The target was the DUF4262 domain-containing protein from Tritonibacter litoralis.

Target sequence: MLTMLDVQPEELDEAEKTFVTNIREYGWAATHVAEEADLLGFSYTTGFWHHFGQPELILFSLPPESAHQIFWIFAEAYEAKQTFPEDQPFEGVLDQWDVILKTVSKGHYPCYVNWSRWFYNGEDFPQQQLFFPAATGDFPWEPNAPEDFVNLQPNLSKPLAK

Starting minibinder sequence: MDLEFYQLFRHIPDDDSVQLNAFFAPSEDGEEQLVISANAYAPGNRLIIRAERYFTREEIGGRTPIEVLAEEVERFVAEVEEILR

A model of the two together, with the target as the first chain:
Amino acid sequence: MLTMLDVQPEELDEAEKTFVTNIREYGWAATHVAEEADLLGFSYTTGFWHHFGQPELILFSLPPESAHQIFWIFAEAYEAKQTFPEDQPFEGVLDQWDVILKTVSKGHYPCYVNWSRWFYNGEDFPQQQLFFPAATGDFPWEPNAPEDFVNLQPNLSKPLAK
Amino acid sequence: MDLEFYQLFRHIPDDDSVQLNAFFAPSEDGEEQLVISANAYAPGNRLIIRAERYFTREEIGGRTPIEVLAEEVERFVAEVEEILR
């Protein structure tokens, strides 16, 4: 079994059925994880890999409406067979701002993308993190990035410390 | 169909945890409703309590799904703590 699309509906609870139905009907779904006192809010896709052959996306610290609009920009581009560079700034996602994509280290998957781990029956799928810059134009790793901005976007391209 | 799922995780005492999922789905009458599926887990991811709540658009009012989730997690945590007491 390659995905949970092949599982009979009688074996799924209501959330799982809805999730699978969304992916069957539209090719992908978005998950928005609420922030908590010690947890950043974040959003991620499930289905980009299965439907487009493109990496799933995760991003941090944007409202769900904004994250969803961003995911649709990528979905429309991928439907049109467009791709985007990794580790280089590019236009077309945010108004007047570049973004950067970086590959997520698989060690981070259990902490973040559990609907995707469920759907793909494991971790054999590529994942990218989308980074956006501060109002200064600085990305979180750049020397002039404000400290409180840096804390909004953990860098999941770095492996977990063993 | 709505493409969006909303999720909230909360750690609670004794290494227990709760996970809530919210998503829109049609009722039997075809009207859209917000479904909240709430689970409480003991250590080792053992499911101990499950609940579901349903909200019409009227009941939600001007709140977002995340705002409804934030209110519902407090209610669910209180219920879990009372049951496990």
């Amino acid at each position: 079994m390659l995905t949970m699309l092949d599982v009979q509906p009688e074996e799924l609870d209501e959330a799982e059925k809805t999730f699978v139905t969304n992916i069957r009907e539209y090719g992908w779904a978005a998950t928005h994880v609420a922030e908590e006192a010690d947890l950043l809010g974040f959003s991620y896709t499930t289905g980009f890999w299965h439907h487009f052959g493109q990496p799933e996306l995760i991003l941090f610290s944007l409202p769900p409406e904004s994250a969803h609009q961003i995911f649709w920009i990528f979905a429309e581009a991928y439907e049109a067979k467009q791709t985007f560079p990794e580790d280089q700034p590019f236009e077309g996602v945010l108004d007047q701002w570049d973004v950067i994509l970086k590959t997520v280290s698989k060690g981070h998957y259990p902490c973040y993308v559990n609907w995707s781990r469920w759907f793909y029956n494991g971790e054999d799928f590529p994942q990218q993190q989308l980074f956006f810059p501060a109002a200064t134009g600085d990305f979180p790793w750049e020397p002039n990035a404000p400290e409180d901005f840096v804390n909004l976007q953990p860098n999941l391209s770095k492996p977990l410390a063993k | 169909m709505d493409l969006e799922f909303y999720q909230l995780f909360r750690h609670i005492p004794d290494d227990d945890s709760v996970q809530l999922n919210a998503f829109f789905a049609p009722s039997e009458d075809g009207e859209e409703q917000l479904v909240i599926s709430a689970n409480a887990y003991a250590p080792g991811n053992r499911l101990i309590i499950r609940a579901e709540r349903y909200f019409t658009r009227e009941e939600i009012g001007g709140r977002t799904p995340i705002e409804v989730l934030a209110e519902e997690v407090e209610r669910f945590v209180a219920e879990v703590e009372e049951i496990l007491r």

All structures and changes in binding described here were predicted, not measured.

The first variant combined E4D and F5W in the binder's first strand. Glu4 had hydrogen-bonded to target His32 and rested against His68. Phe5 had packed against target Ala15, Thr18, Phe19 and Trp115, its backbone pairing with Ala30 and His32. The variant was predicted to associate far less readily than the parent sequence and was dropped. No reliable pose emerged, and neither mutation could be blamed individually.

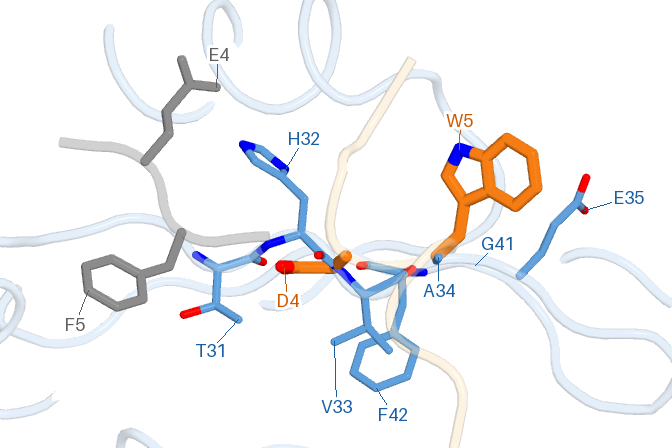
E4D and F5W overlaid on the parent pose near target Thr31, His32 and Val33, with old side chains gray, new ones orange and target residues blue. Throughout, dashed lines are the polar contacts of just the one model drawn; the text follows the consensus of the predictions, so the two can differ.

D2S changed binder Asp2, a loop residue whose backbone hydrogen-bonded to target Asn22. Introducing it gave essentially no shift in predicted binding, and the parent sequence stayed. Ser2 made the same bond, which presumably needed no particular side chain.

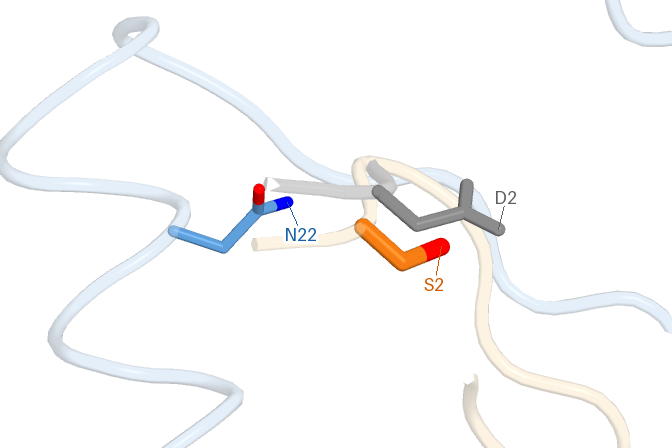
D2S beside target Asn22.

A70Y replaced an alanine in the binder's first helix that had no lasting contact with the target. Predicted affinity stood above that of the parent sequence, and A70Y was carried forward. Tyr70 packed against target Ala34 and hydrogen-bonded to the Glu35 backbone. The longer side chain apparently bridged a gap that alanine could not.

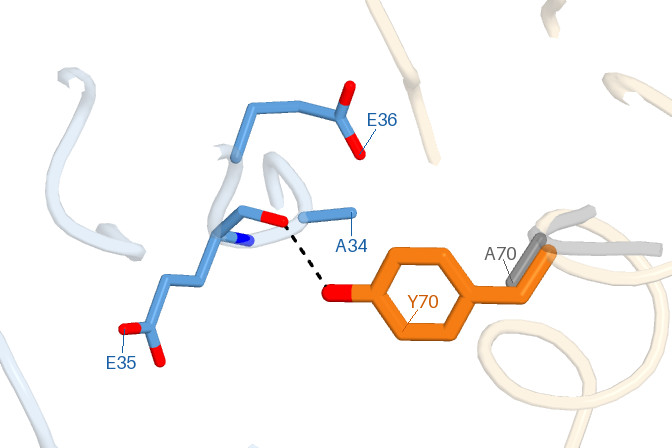
A70Y with target Ala34, Glu35 and Glu36.

E4N and Y54G altered binder Glu4, which lay against target His32 and His68, and fourth-strand Tyr54, which grazed target Glu14. This variant was expected to associate far less readily than the parent sequence and was discarded. It could not be placed confidently. A shorter reach at position 4 or a strand loosened by glycine could have been responsible.

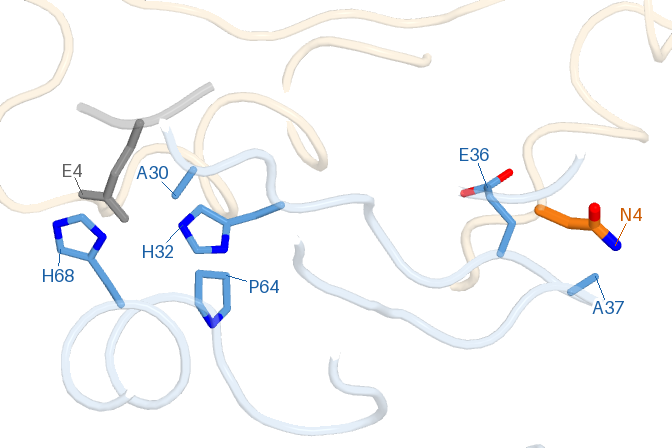
E4N overlaid on the parent pose near target His32 and His68.

Y6Q exchanged the binder's first-strand Tyr6, which leaned on target His32, for a flexible amide. It brought a large decline in predicted binding and was not kept. With no trustworthy pose to inspect, the need for a ring against that histidine remained an inference.

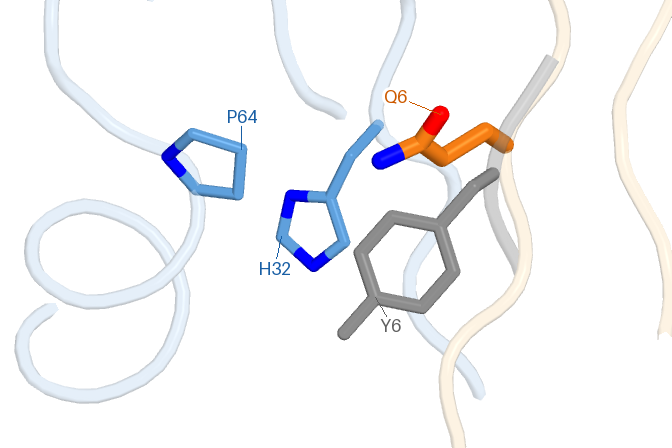
Y6Q with target His32 and Pro64.

D2S was tried again, now alongside Tyr70, where binder Asp2 only brushed target Asn22. Computed affinity stood about level with that of the parent sequence, which was retained. Ser2 formed a backbone hydrogen bond to target Asn22, without evident benefit.

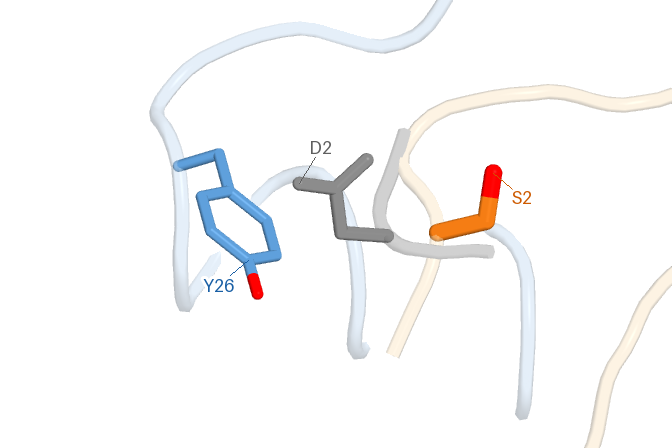
D2S beside target Tyr26.

E4H and Y70M replaced binder Glu4, the partner of target His32 and His68, and binder Tyr70, the partner of target Ala34 and Glu35. The variant was modelled as associating less readily than the parent sequence and was set aside. His4 reproduced the glutamate's contacts and binder Tyr6 gained target Pro64, but Met70 only skimmed the target loop. That pointed to the lost tyrosine, although the mutations were not separated.

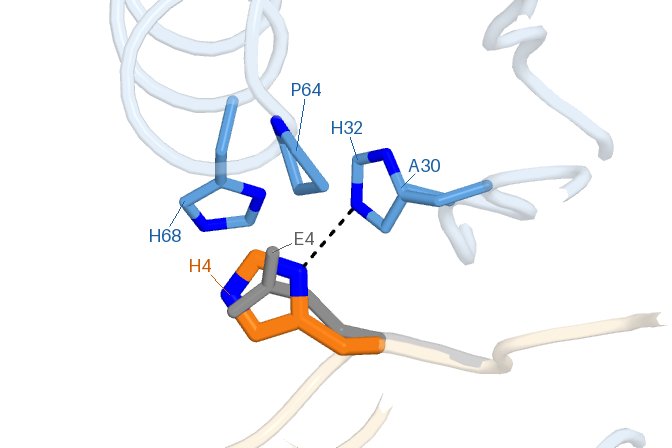
E4H among target Ala30, His32, Pro64 and His68.

Y6E put a carboxylate where binder Tyr6 had rested on target His32. The result was a steep decline in predicted binding, so Tyr6 stayed. No dependable pose was found. Since neutral glutamine had fared similarly, loss of the aromatic ring seemed a likelier cause than the added charge.

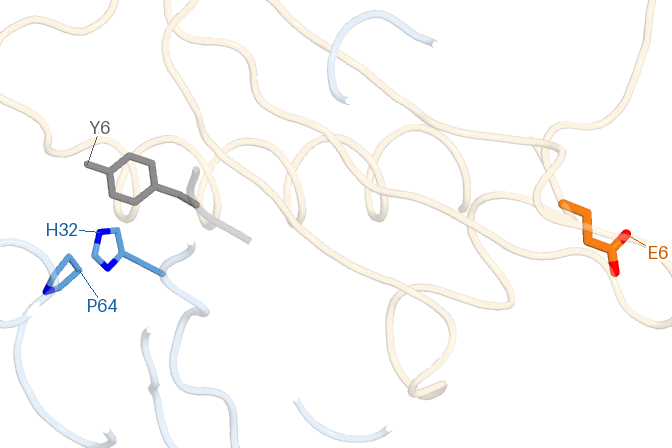
Y6E overlaid on the parent pose near target His32 and Pro64.

L8W enlarged the binder's first-strand Leu8, which sat against target Ala34 and Glu36. Predicted affinity fell below that of the parent sequence, and leucine was kept. Trp8 packed against and hydrogen-bonded to Glu36 but left Ala34. Binder Phe9 and Ile66 lost their packing on target Val33 and Ala34, respectively, while binder Tyr6 and Asn21 gained packing on target Pro64 and Trp115. The bulky indole may have disturbed the close fit around it.

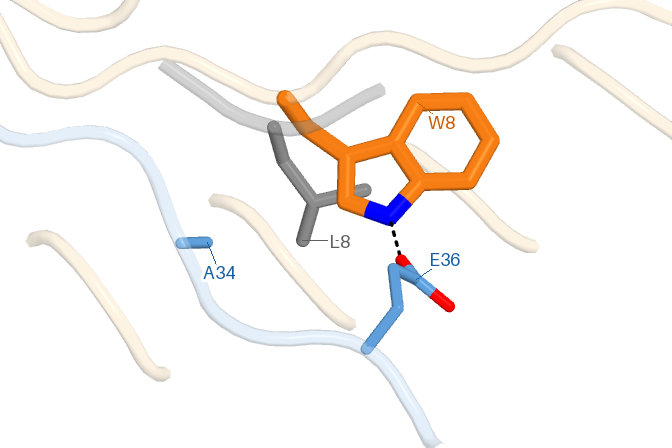
L8W with target Ala34 and Glu36.

L3I changed the binder's loop residue Leu3, which nestled among target Tyr26, Trp28, His68 and Trp72 and paired its backbone with Ala30. The variant was predicted to associate about as readily as the parent sequence and was not adopted. Ile3 preserved those contacts and added target Asn22, suggesting that the site cared little about how this aliphatic side chain branched.

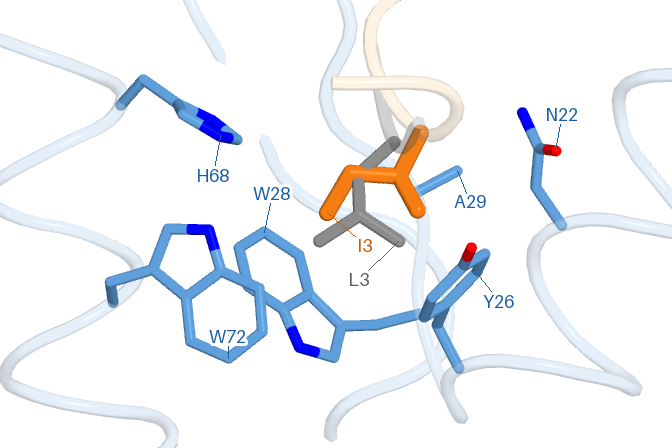
L3I among target Asn22, Tyr26, Trp28, His68 and Trp72.

I66V and Y70I shortened two residues of the binder's first helix. Both had packed against target Ala34, and Tyr70 had also bonded to the target's Glu35 backbone. Introducing the pair produced a decline in computed binding, and neither was kept. Val66 made only glancing contact and Ile70 nothing persistent, although binder Tyr6 and Asn21 gained packing on target Pro64 and Trp115. The helix probably needed longer side chains to reach the target loop.

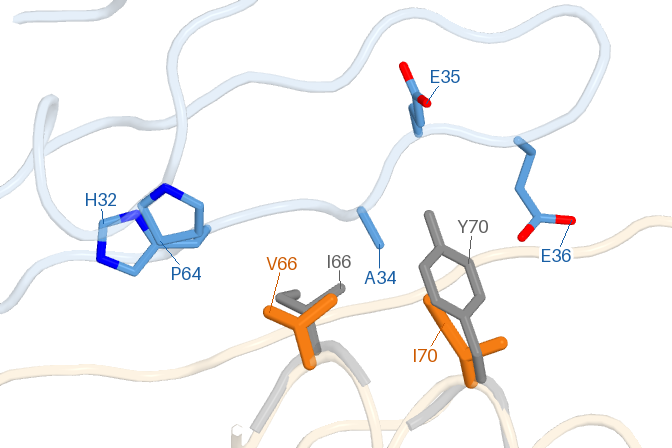
I66V and Y70I near target Ala34, Glu35 and Pro64.

D2Q lengthened and neutralized binder Asp2, which scarcely met target Asn22. Expected affinity stood roughly level with that of the parent sequence, so Asp2 remained. Gln2 packed against target Tyr26, Trp28 and Trp72 and hydrogen-bonded to His68, Trp72 and the Trp28 backbone. Binder Glu4 also gained a bond to target His68. However, binder Leu3 lost target Trp28, and binder Phe5 lost target Ala15 and Trp115, so gains and losses may have cancelled.

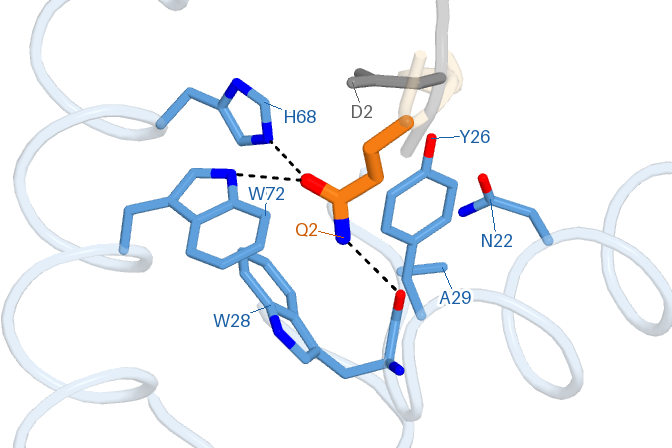
D2Q among target Tyr26, Trp28, His68 and Trp72.

E4R reversed the charge of binder Glu4, which hydrogen-bonded to target His32 and packed against both it and His68. The variant was predicted to associate far less readily than the parent sequence and was dropped. Arg4 lay against target Tyr26 and His68, abandoning His32. Binder Asn21 lost its hydrogen bond to target Trp115, and binder Ile66 lost target Ala34. A long cation apparently suited the histidines poorly, and easing a like-charge approach between binder Glu52 and target Glu14 did not compensate.

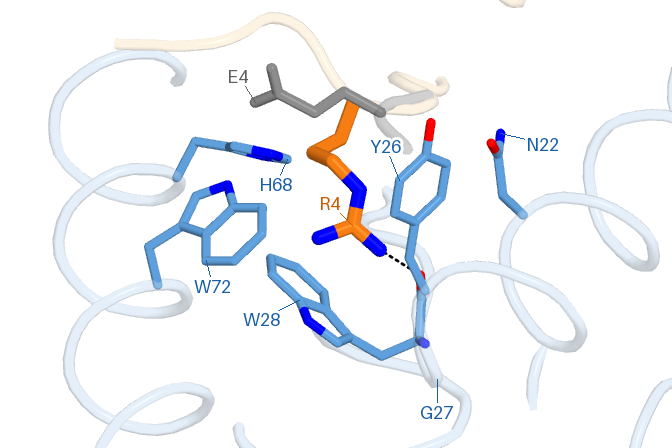
E4R near target Tyr26, Trp28 and His68, with the parent binder overlaid on the variant's pose.

F5L and E52P altered binder Phe5, seated against target Ala15, Thr18, Phe19 and Trp115, and fourth-strand Glu52, close to target Glu14. Together they gave a decline in predicted binding and were not retained. Leu5 kept the backbone pairing and touched target Thr31 and Trp115, but no longer reached the target helix. Pro52 hardly met the target, and binder Arg10 added packing on target Glu36. An underfilled pocket or a proline-distorted strand could have outweighed any relief of charge repulsion.

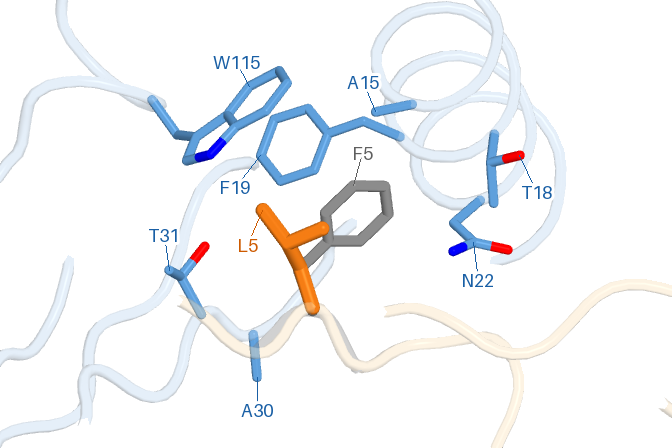
F5L among target Ala15, Thr18, Phe19, Thr31 and Trp115.

Y6H and R10H changed the binder's first strand, where Tyr6 lay on target His32 and Arg10 formed a salt bridge with target Glu36. Modelled affinity stood below that of the parent sequence, which stayed. His6 packed against target His32 and Pro64, consistent with a ring being useful there, while His10 offered Glu36 only a hydrogen bond. Binder Leu3 lost target His68, and binder Asn21 gained packing on target Trp115. The missing salt bridge was a plausible cause, but was not tested alone.

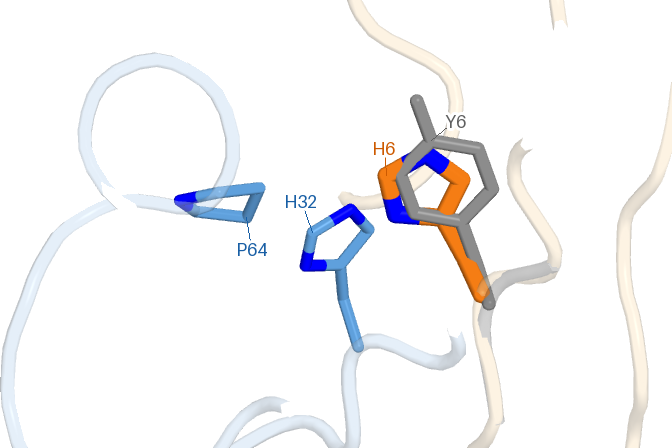
Y6H with target His32 and Pro64.

D2S and L3N changed neighbours in the binder's opening loop. Asp2 had grazed target Asn22, and Leu3 had sat among target Tyr26, Trp28, His68 and Trp72. The variant was predicted to associate more readily than the parent sequence, and both mutations were kept. Ser2 made only faint contact. Asn3 retained the backbone pairing with target Ala30, packed against Asn22, Tyr26 and Ala29, and hydrogen-bonded to His68 and the Trp28 backbone. Because D2S alone had been neutral, the gain probably came from the asparagine satisfying polar groups within this aromatic patch.

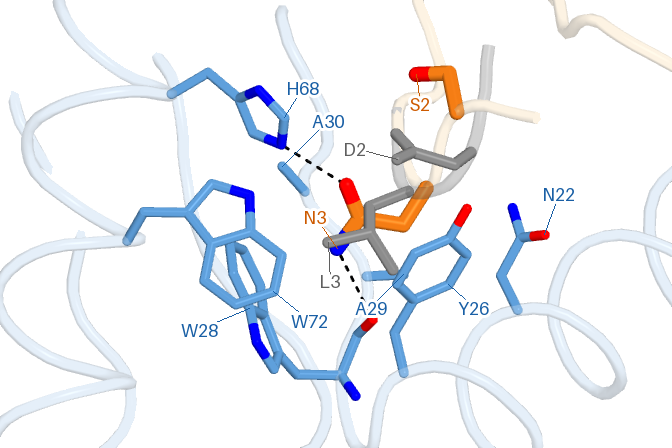
D2S and L3N among target Asn22, Tyr26, Trp28, Ala29 and His68.

The best design overall carried D2S, L3N and A70Y. It was predicted to bind better than the starting design, with a confidently modelled interface.

Final sequence: MSNEFYQLFRHIPDDDSVQLNAFFAPSEDGEEQLVISANAYAPGNRLIIRAERYFTREEIGGRTPIEVLYEEVERFVAEVEEILR

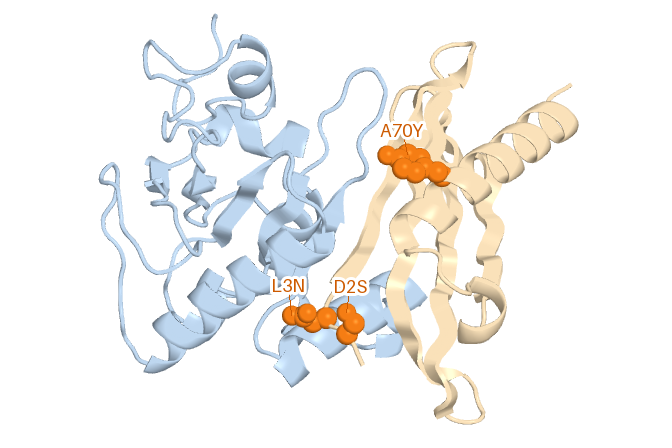
The final complex, with the target pale blue, the binder pale orange and side chains that differ from the start as orange spheres.

The predictions favored a binder that paired the backbone of positions 3, 5 and 7 with target Ala30, His32 and Ala34. Along that stretch, they favored a small amide at 3 for target Trp28 and His68, a side chain at 4 able to hydrogen-bond to target His32, phenylalanine at 5 against the target helix and Trp115, and an aromatic ring at 6. Farther along, they favored leucine at 8, arginine at 10 for target Glu36, and binder Ile66 and Tyr70 reaching the target loop at Ala34. Position 2 was tolerant, and extra contacts there brought no predicted gain.

The predictions disfavored arginine at binder position 4, glutamine or glutamate at 6, and tryptophan at 8. On the weaker evidence of paired mutations, they also disfavored shortening position 4, resizing Phe5, giving up the Arg10 salt bridge, trimming the helix contacts, and placing glycine or proline in the fourth strand.